# Mutational analysis of a minibinder against bacterial tRNA-specific adenosine deaminase

The target is a bacterial tRNA-specific adenosine deaminase.

Target sequence: MTKKETTKLHALDDFCMKKALLLAKRAFRADEVPVGALVVDSSNKVIGRGYNQVEKRKSQRAHAEQLAIEQACKKIGDWRLEGCTLYVTLEPCTMCMGLIKLSRIERVVFGAASPLFGYQLDKNRKSQLYKKGVIKIRKGVGKATAAALLKDFFKNKRM

Starting minibinder: PTEEERAEMEYHLALLKEYGEDAEEVIDAANRLVDRIMYGLSPGPDPFPDRTPERRKEDSFTYAELIRWLEIFIEQ

Every structure and every judgement of binding below comes from computation rather than measurement.

## 1. D35W

D35, in the binder's second helix, forms a salt bridge with target K19. If it becomes tryptophan, predicted binding falls sharply, and the starting design remains the incumbent. The variant has no reliable placement on the target. A bulky, neutral ring probably makes a poor substitute for a carboxylate beside lysine.

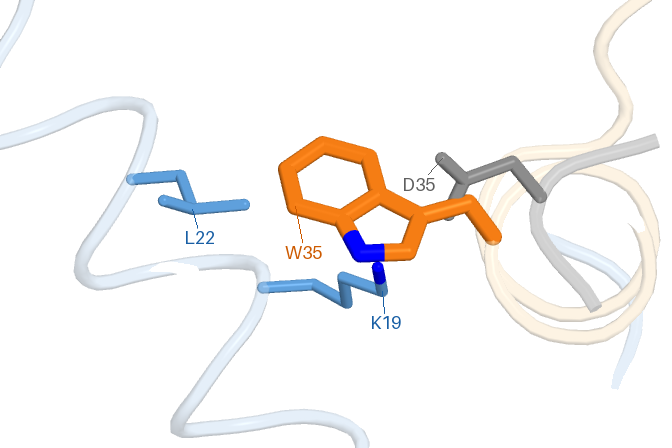
D35W laid onto the earlier pose near target K19 and L22, with the old side chain gray, the new one orange and target residues blue. Dashes in these pictures mark polar contacts in a single prediction; the text follows the consensus of the predictions, so the two can differ.

## 2. F73M

F73, in the fourth helix, rests against target L12 and N44. The computed verdict on F73M is an improved binder, which becomes the incumbent. Methionine retains only the N44 contact, and binder Y39 loses touch with target K19. A flexible side chain may fit more easily here, although the contacts alone do not explain the gain.

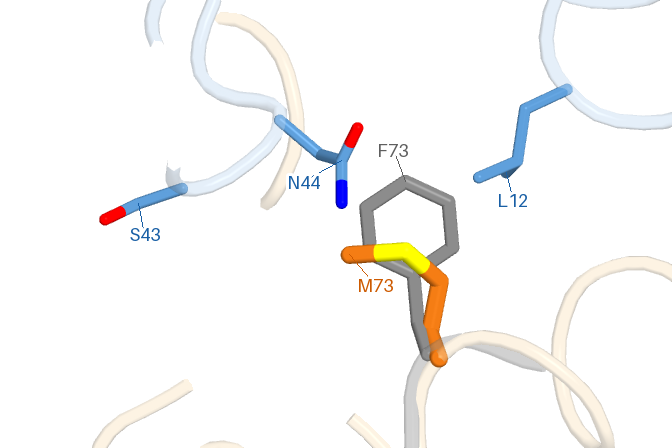
F73M with target L12, S43 and N44.

## 3. L33F + R51V

L33, in the second helix, makes no steady target contact, while loop residue R51 grazes target L22 and R29. The double variant's predicted affinity is lower than the incumbent's. F33 also lacks a steady contact, V51 only brushes R29, and binder I37 loses its backbone hydrogen bond to target K45. Neither mutation can be singled out.

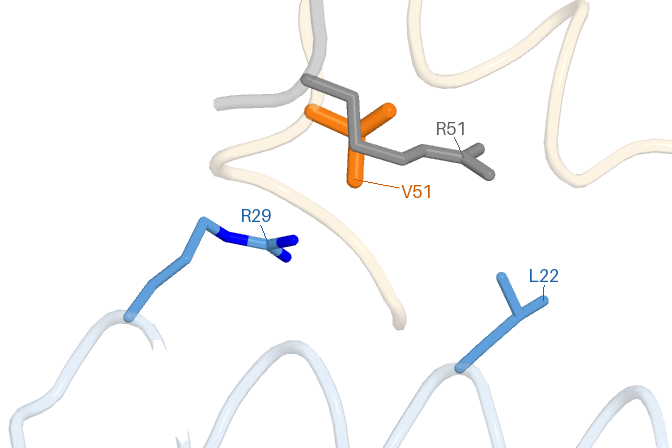
R51V with target L22 and R29.

## 4. P43E

P43 lies in a loop, without lasting target contact. With glutamate there, predicted binding goes down. E43 finds no partner either, but binder M38 and Y39 shift toward target C16 and K19, while the backbone hydrogen bonds to target K45 and V46 disappear. Proline's rigidity may help position the preceding helix.

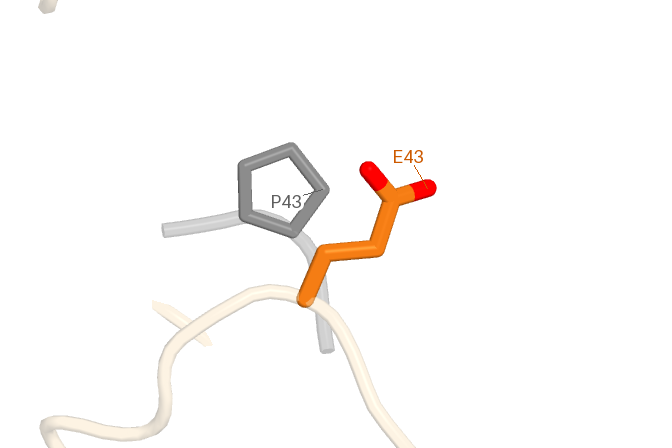
P43E, with no target residue near enough to draw.

## 5. E65Q + M73Q

In the fourth helix, E65 lies against target F15 and pairs with target K18, while M73 meets target N44. The prediction is a severely impaired binder, with no dependable bound arrangement. Removing a complementary charge and making a hydrophobic position polar could each be responsible.

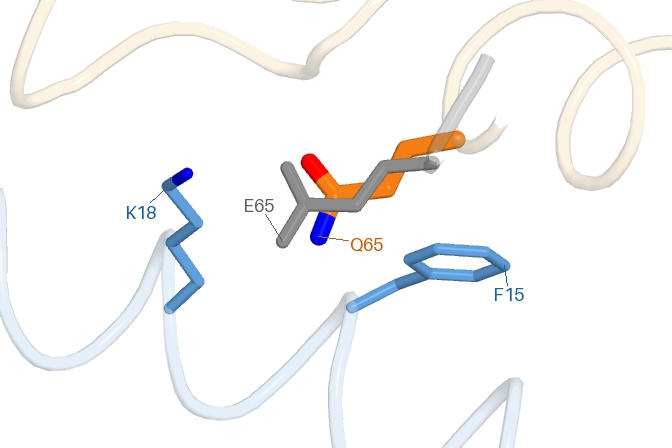
E65Q with target F15 and K18.

## 6. Y39A + S60Q

Y39, in the second helix, leans on target V46 and R49, and loop residue S60 makes a backbone hydrogen bond with target K18. Modelled affinity is far below the incumbent's, and no convincing complex emerges. Losing the aromatic ring is a plausible cause, but glutamine may contribute.

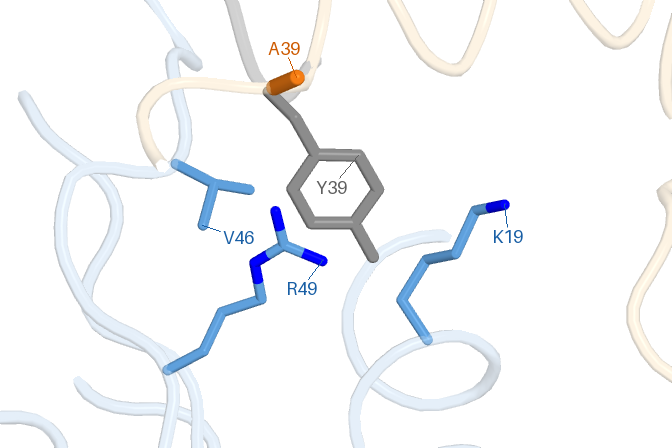
Y39A with target K19, V46 and R49.

## 7. D59W

D59, in the third helix, touches target L22 and forms a salt bridge with target K25. If tryptophan replaces it, predicted binding declines. W59 keeps the L22 contact and gains a backbone hydrogen bond with target K19, while binder E58 takes over the pairing with K25. These gains apparently fail to offset losing the original bridge and the bond between binder I37 and target K45.

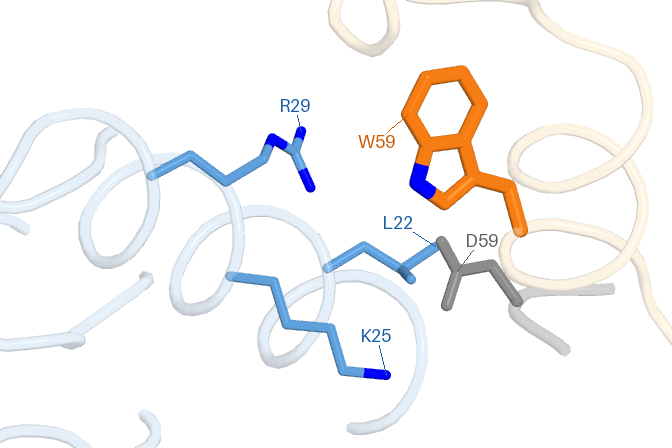
D59W with target L22, K25 and R29.

## 8. Y39H

This step changes only Y39, the binder's contact with target V46 and R49. The computed verdict is a greatly impaired binder. Histidine merely skims V46, and the links from binder I37 to target K45 and binder D50 to target R29 both break. The smaller, more polar ring probably cannot cover the surface that tyrosine does.

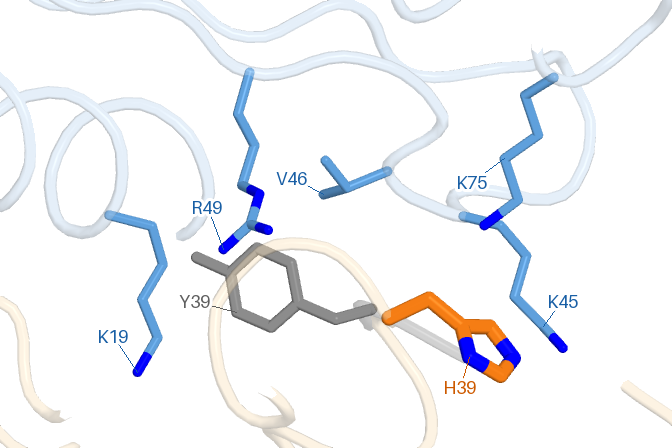
Y39H with target K19, K45, V46, R49 and K75.

## 9. F61R

Loop residue F61 nestles against target F15, K18 and K19. The F61R variant's expected affinity is much lower than the incumbent's, and its position on the target is uncertain. Phenylalanine suits an aromatic neighbour and the hydrocarbon stems of lysines, whereas arginine likely brings repulsion between positive charges.

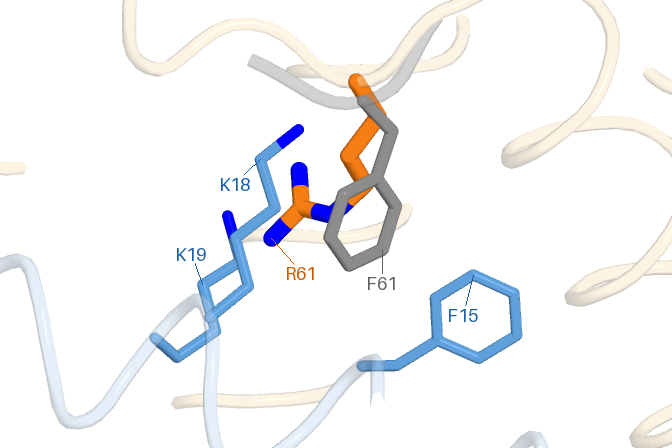
F61R laid onto the earlier pose, with target F15, K18 and K19.

## 10. Y39E

Here glutamate replaces the tyrosine lying across target V46 and R49. Predicted binding drops steeply. E39 makes a backbone hydrogen bond with R49 but no salt bridge, and binder M38 leaves V46 for target C16. Together with the other mutations of Y39, this suggests that broad ring contact matters more here than opposite charge.

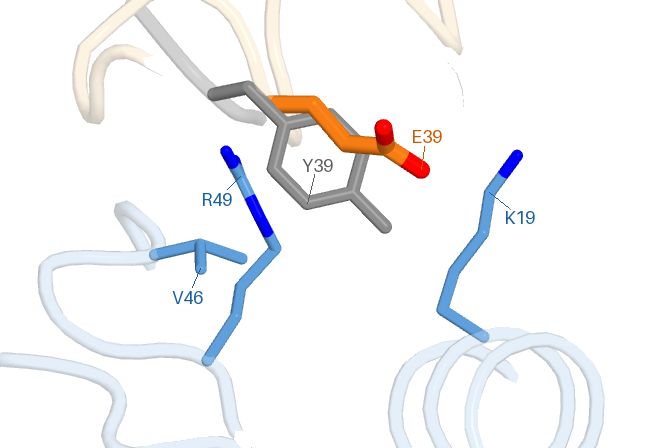
Y39E with target K19, V46 and R49.

## 11. R55H + Q76G

R55, in the third helix, sits near the like charge of target R29, and terminal Q76 lightly contacts target L12 and N44. The pair is predicted to impair the binder. H55 settles against target R26 and G76 grazes target K8, but binder D50, S60 and E75 lose polar links to target R29, K18 and K8, respectively. These losses may outweigh any relief of repulsion, though the two mutations cannot be separated.

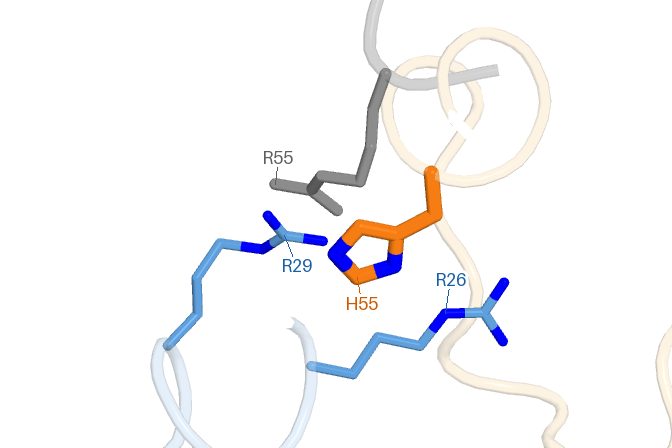
R55H with target R26 and R29, the old binder laid onto the new pose.

## 12. R68L

R68, in the fourth helix, lies along target F15. Modelled affinity for R68L is lower than the incumbent's. Leucine still meets F15, but the second helix shifts as in step 4, losing its backbone bonds to target K45 and V46. Arginine's long, flat-ended side chain may suit the aromatic ring better.

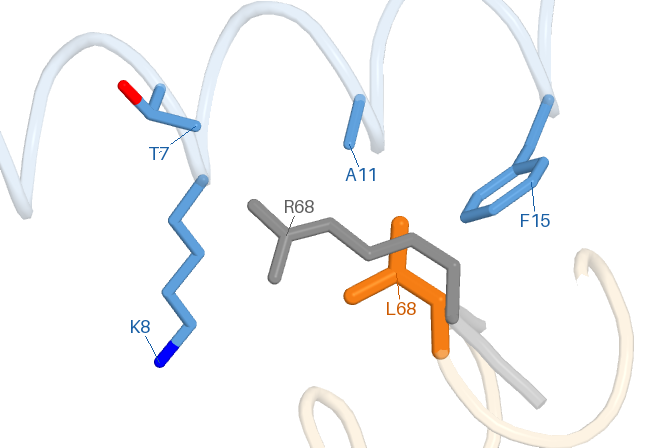
R68L with target T7, K8, A11 and F15.

## 13. R55Q

This step alters only R55, the positive neighbour of target R29. With glutamine there, predicted binding goes up, and the variant becomes the incumbent. Q55 just brushes R29, and binder D50 loses its salt bridge to that residue. Relief of repulsion is the likely benefit. Step 11 also removed this charge, so its decline may reflect histidine itself or Q76G.

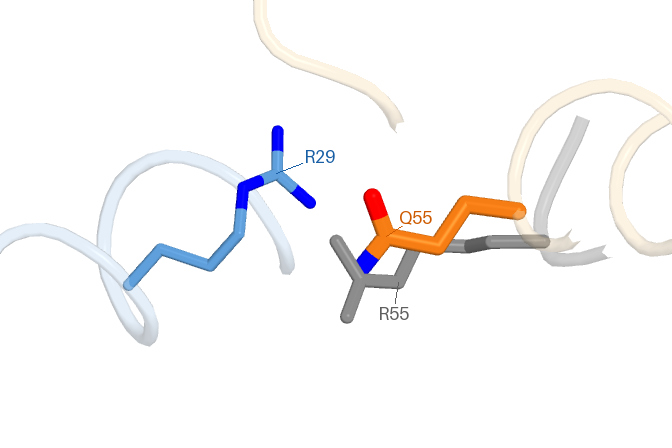
R55Q with target R29.

## 14. R68N

Asparagine now replaces the arginine resting on target F15. The computed verdict is a strongly impaired binder. N68 still reaches F15, but binder P47 loses its backbone hydrogen bond with target R49. Being short and polar, asparagine probably covers the ring even less well than leucine.

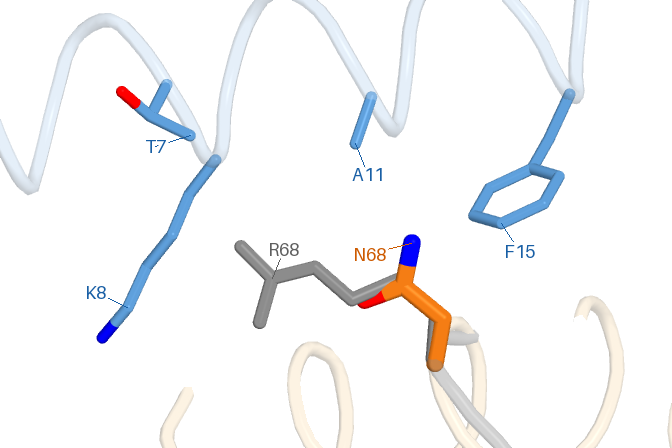
R68N with target T7, K8, A11 and F15.

## 15. S60E

In the incumbent, loop residue S60 has only a faint contact with target K18. The S60E variant's predicted affinity is lower. E60 makes a backbone hydrogen bond with K18, but its charge gains no salt bridge. The contacts leave the decline unexplained; a small residue may simply suit this loop.

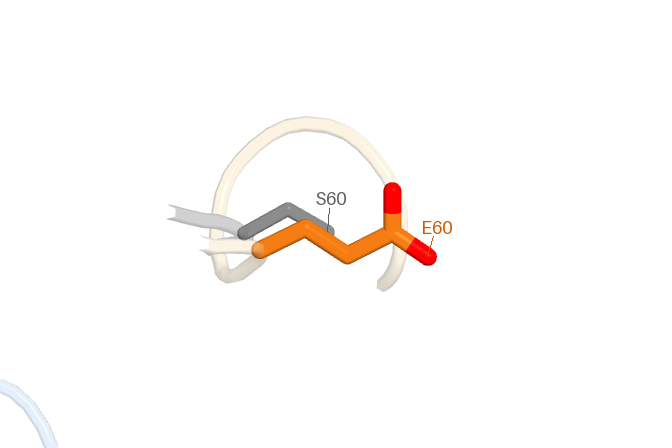
S60E, with no target residue near enough to draw.

## 16. P45R + F48Y

Both binder positions lie in a loop: P45 has no persistent target contact, while F48 covers target K19, L22 and L23. When both mutations are made, predicted binding rises, and this variant becomes the incumbent. Binder R45 has no steady partner, Y48 retains L22 and L23, and binder D50 loses a salt bridge with target R26. No new contact accounts for the gain, which cannot be assigned to either mutation.

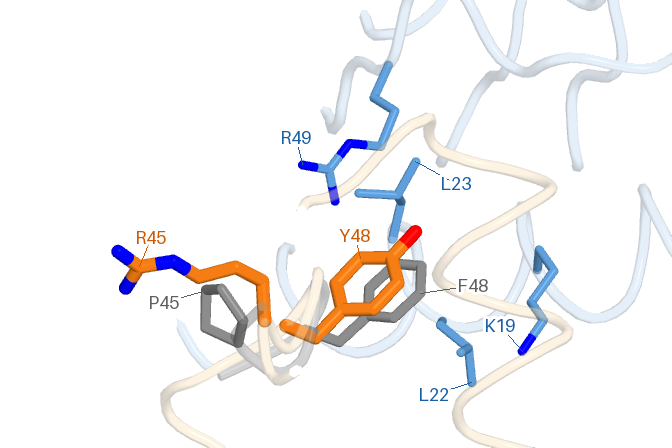
F48Y and P45R with target K19, L22, L23 and R49.

## 17. E5L + R51K

E5, in the first helix, forms a salt bridge with target K45, while R51 skims target L22 and R29. The prediction is a heavily impaired binder. L5 loses contact, K51 grazes only L22, and binder Y48 trades L22 for target R49. The broken bridge is a plausible cause, although R51K may share responsibility.

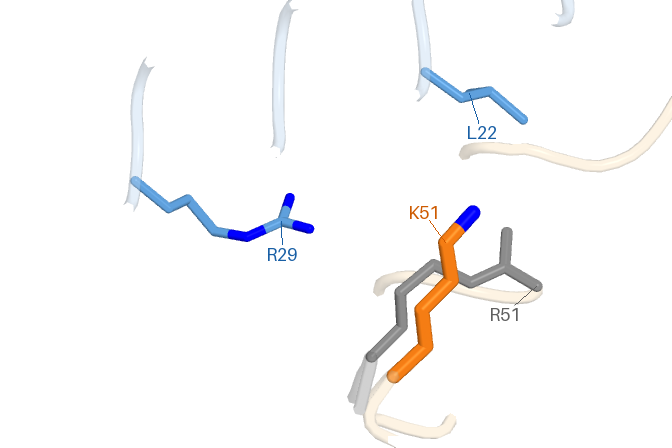
R51K with target L22 and R29.

## 18. E75F

E75, near the end of the fourth helix, pairs with target K8. Expected affinity for E75F is far below the incumbent's. The ring scarcely reaches K8, and binder M38, Y48 and M73 lose contact with target V46, L22 and N44, respectively, despite new loop contacts with target R26 and R49. The salt bridge probably secures this end of the interface.

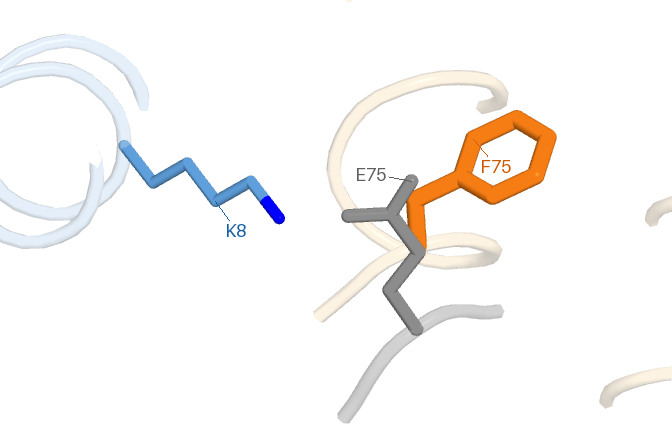
E75F with target K8.

## 19. M38D

M38, in the second helix, lies against target K19 and V46 and shares a backbone hydrogen bond with V46. If it becomes aspartate, predicted binding falls greatly. D38 forms a salt bridge with K19, but binder D35 loses its own, and binder I37 and Y39 part from target K45 and V46. Apparently one charge pair replaces another at the cost of hydrophobic contact, and new loop contacts do not compensate.

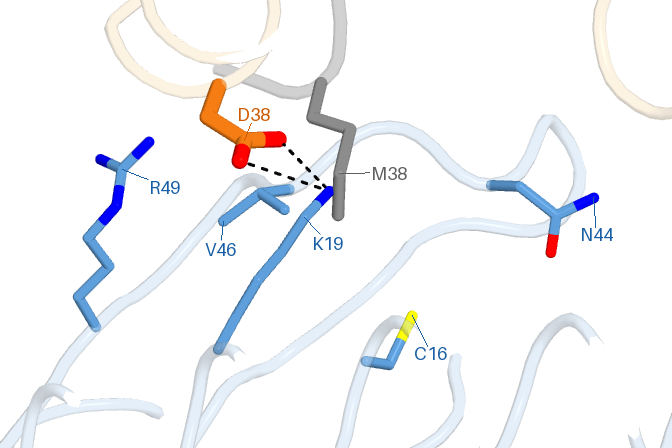
M38D with target C16, K19, N44, V46 and R49.

## The resulting design

The best design is the incumbent from step 16, carrying P45R + F48Y + R55Q + F73M. It has a confidently modelled interface and is predicted to bind far better than the starting design.

Final sequence: PTEEERAEMEYHLALLKEYGEDAEEVIDAANRLVDRIMYGLSPGRDPYPDRTPEQRKEDSFTYAELIRWLEIMIEQ

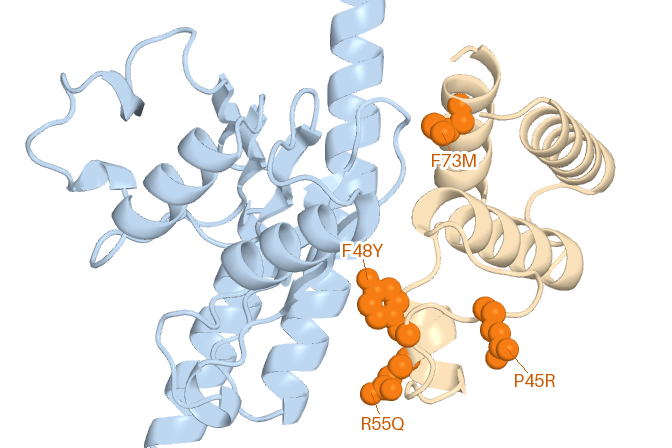
The final complex, with the target pale blue, the binder pale orange and side chains that differ from the start as orange spheres.

## What the target asks of a binder

The predictions favor large side chains with ample contact area at the centre of the interface. Binder F61 and R68, accompanied by W69, cover target F15. Binder M38 and Y39 meet target V46, beside backbone hydrogen bonds to target K45 and V46. An aromatic residue at binder position 48 covers target L22 and L23, and methionine is preferred to phenylalanine at position 73.

Around these contacts, the predictions favor acidic partners for the target's lysines: binder D35 for K19, D59 for K25 and E75 for K8. Binder E5 and E65 similarly pair with target K45 and K18, though they were changed only alongside other mutations. Near target R29, neutral glutamine at binder position 55 is preferred to arginine.

The changes to avoid, on these predictions, are replacing the paired acids with aromatic rings, putting charges at binder positions 38, 39, 60 or 61, and shortening the side chains at 39 or 68. Binder P43 is also worth keeping, although it makes no steady contact with the target.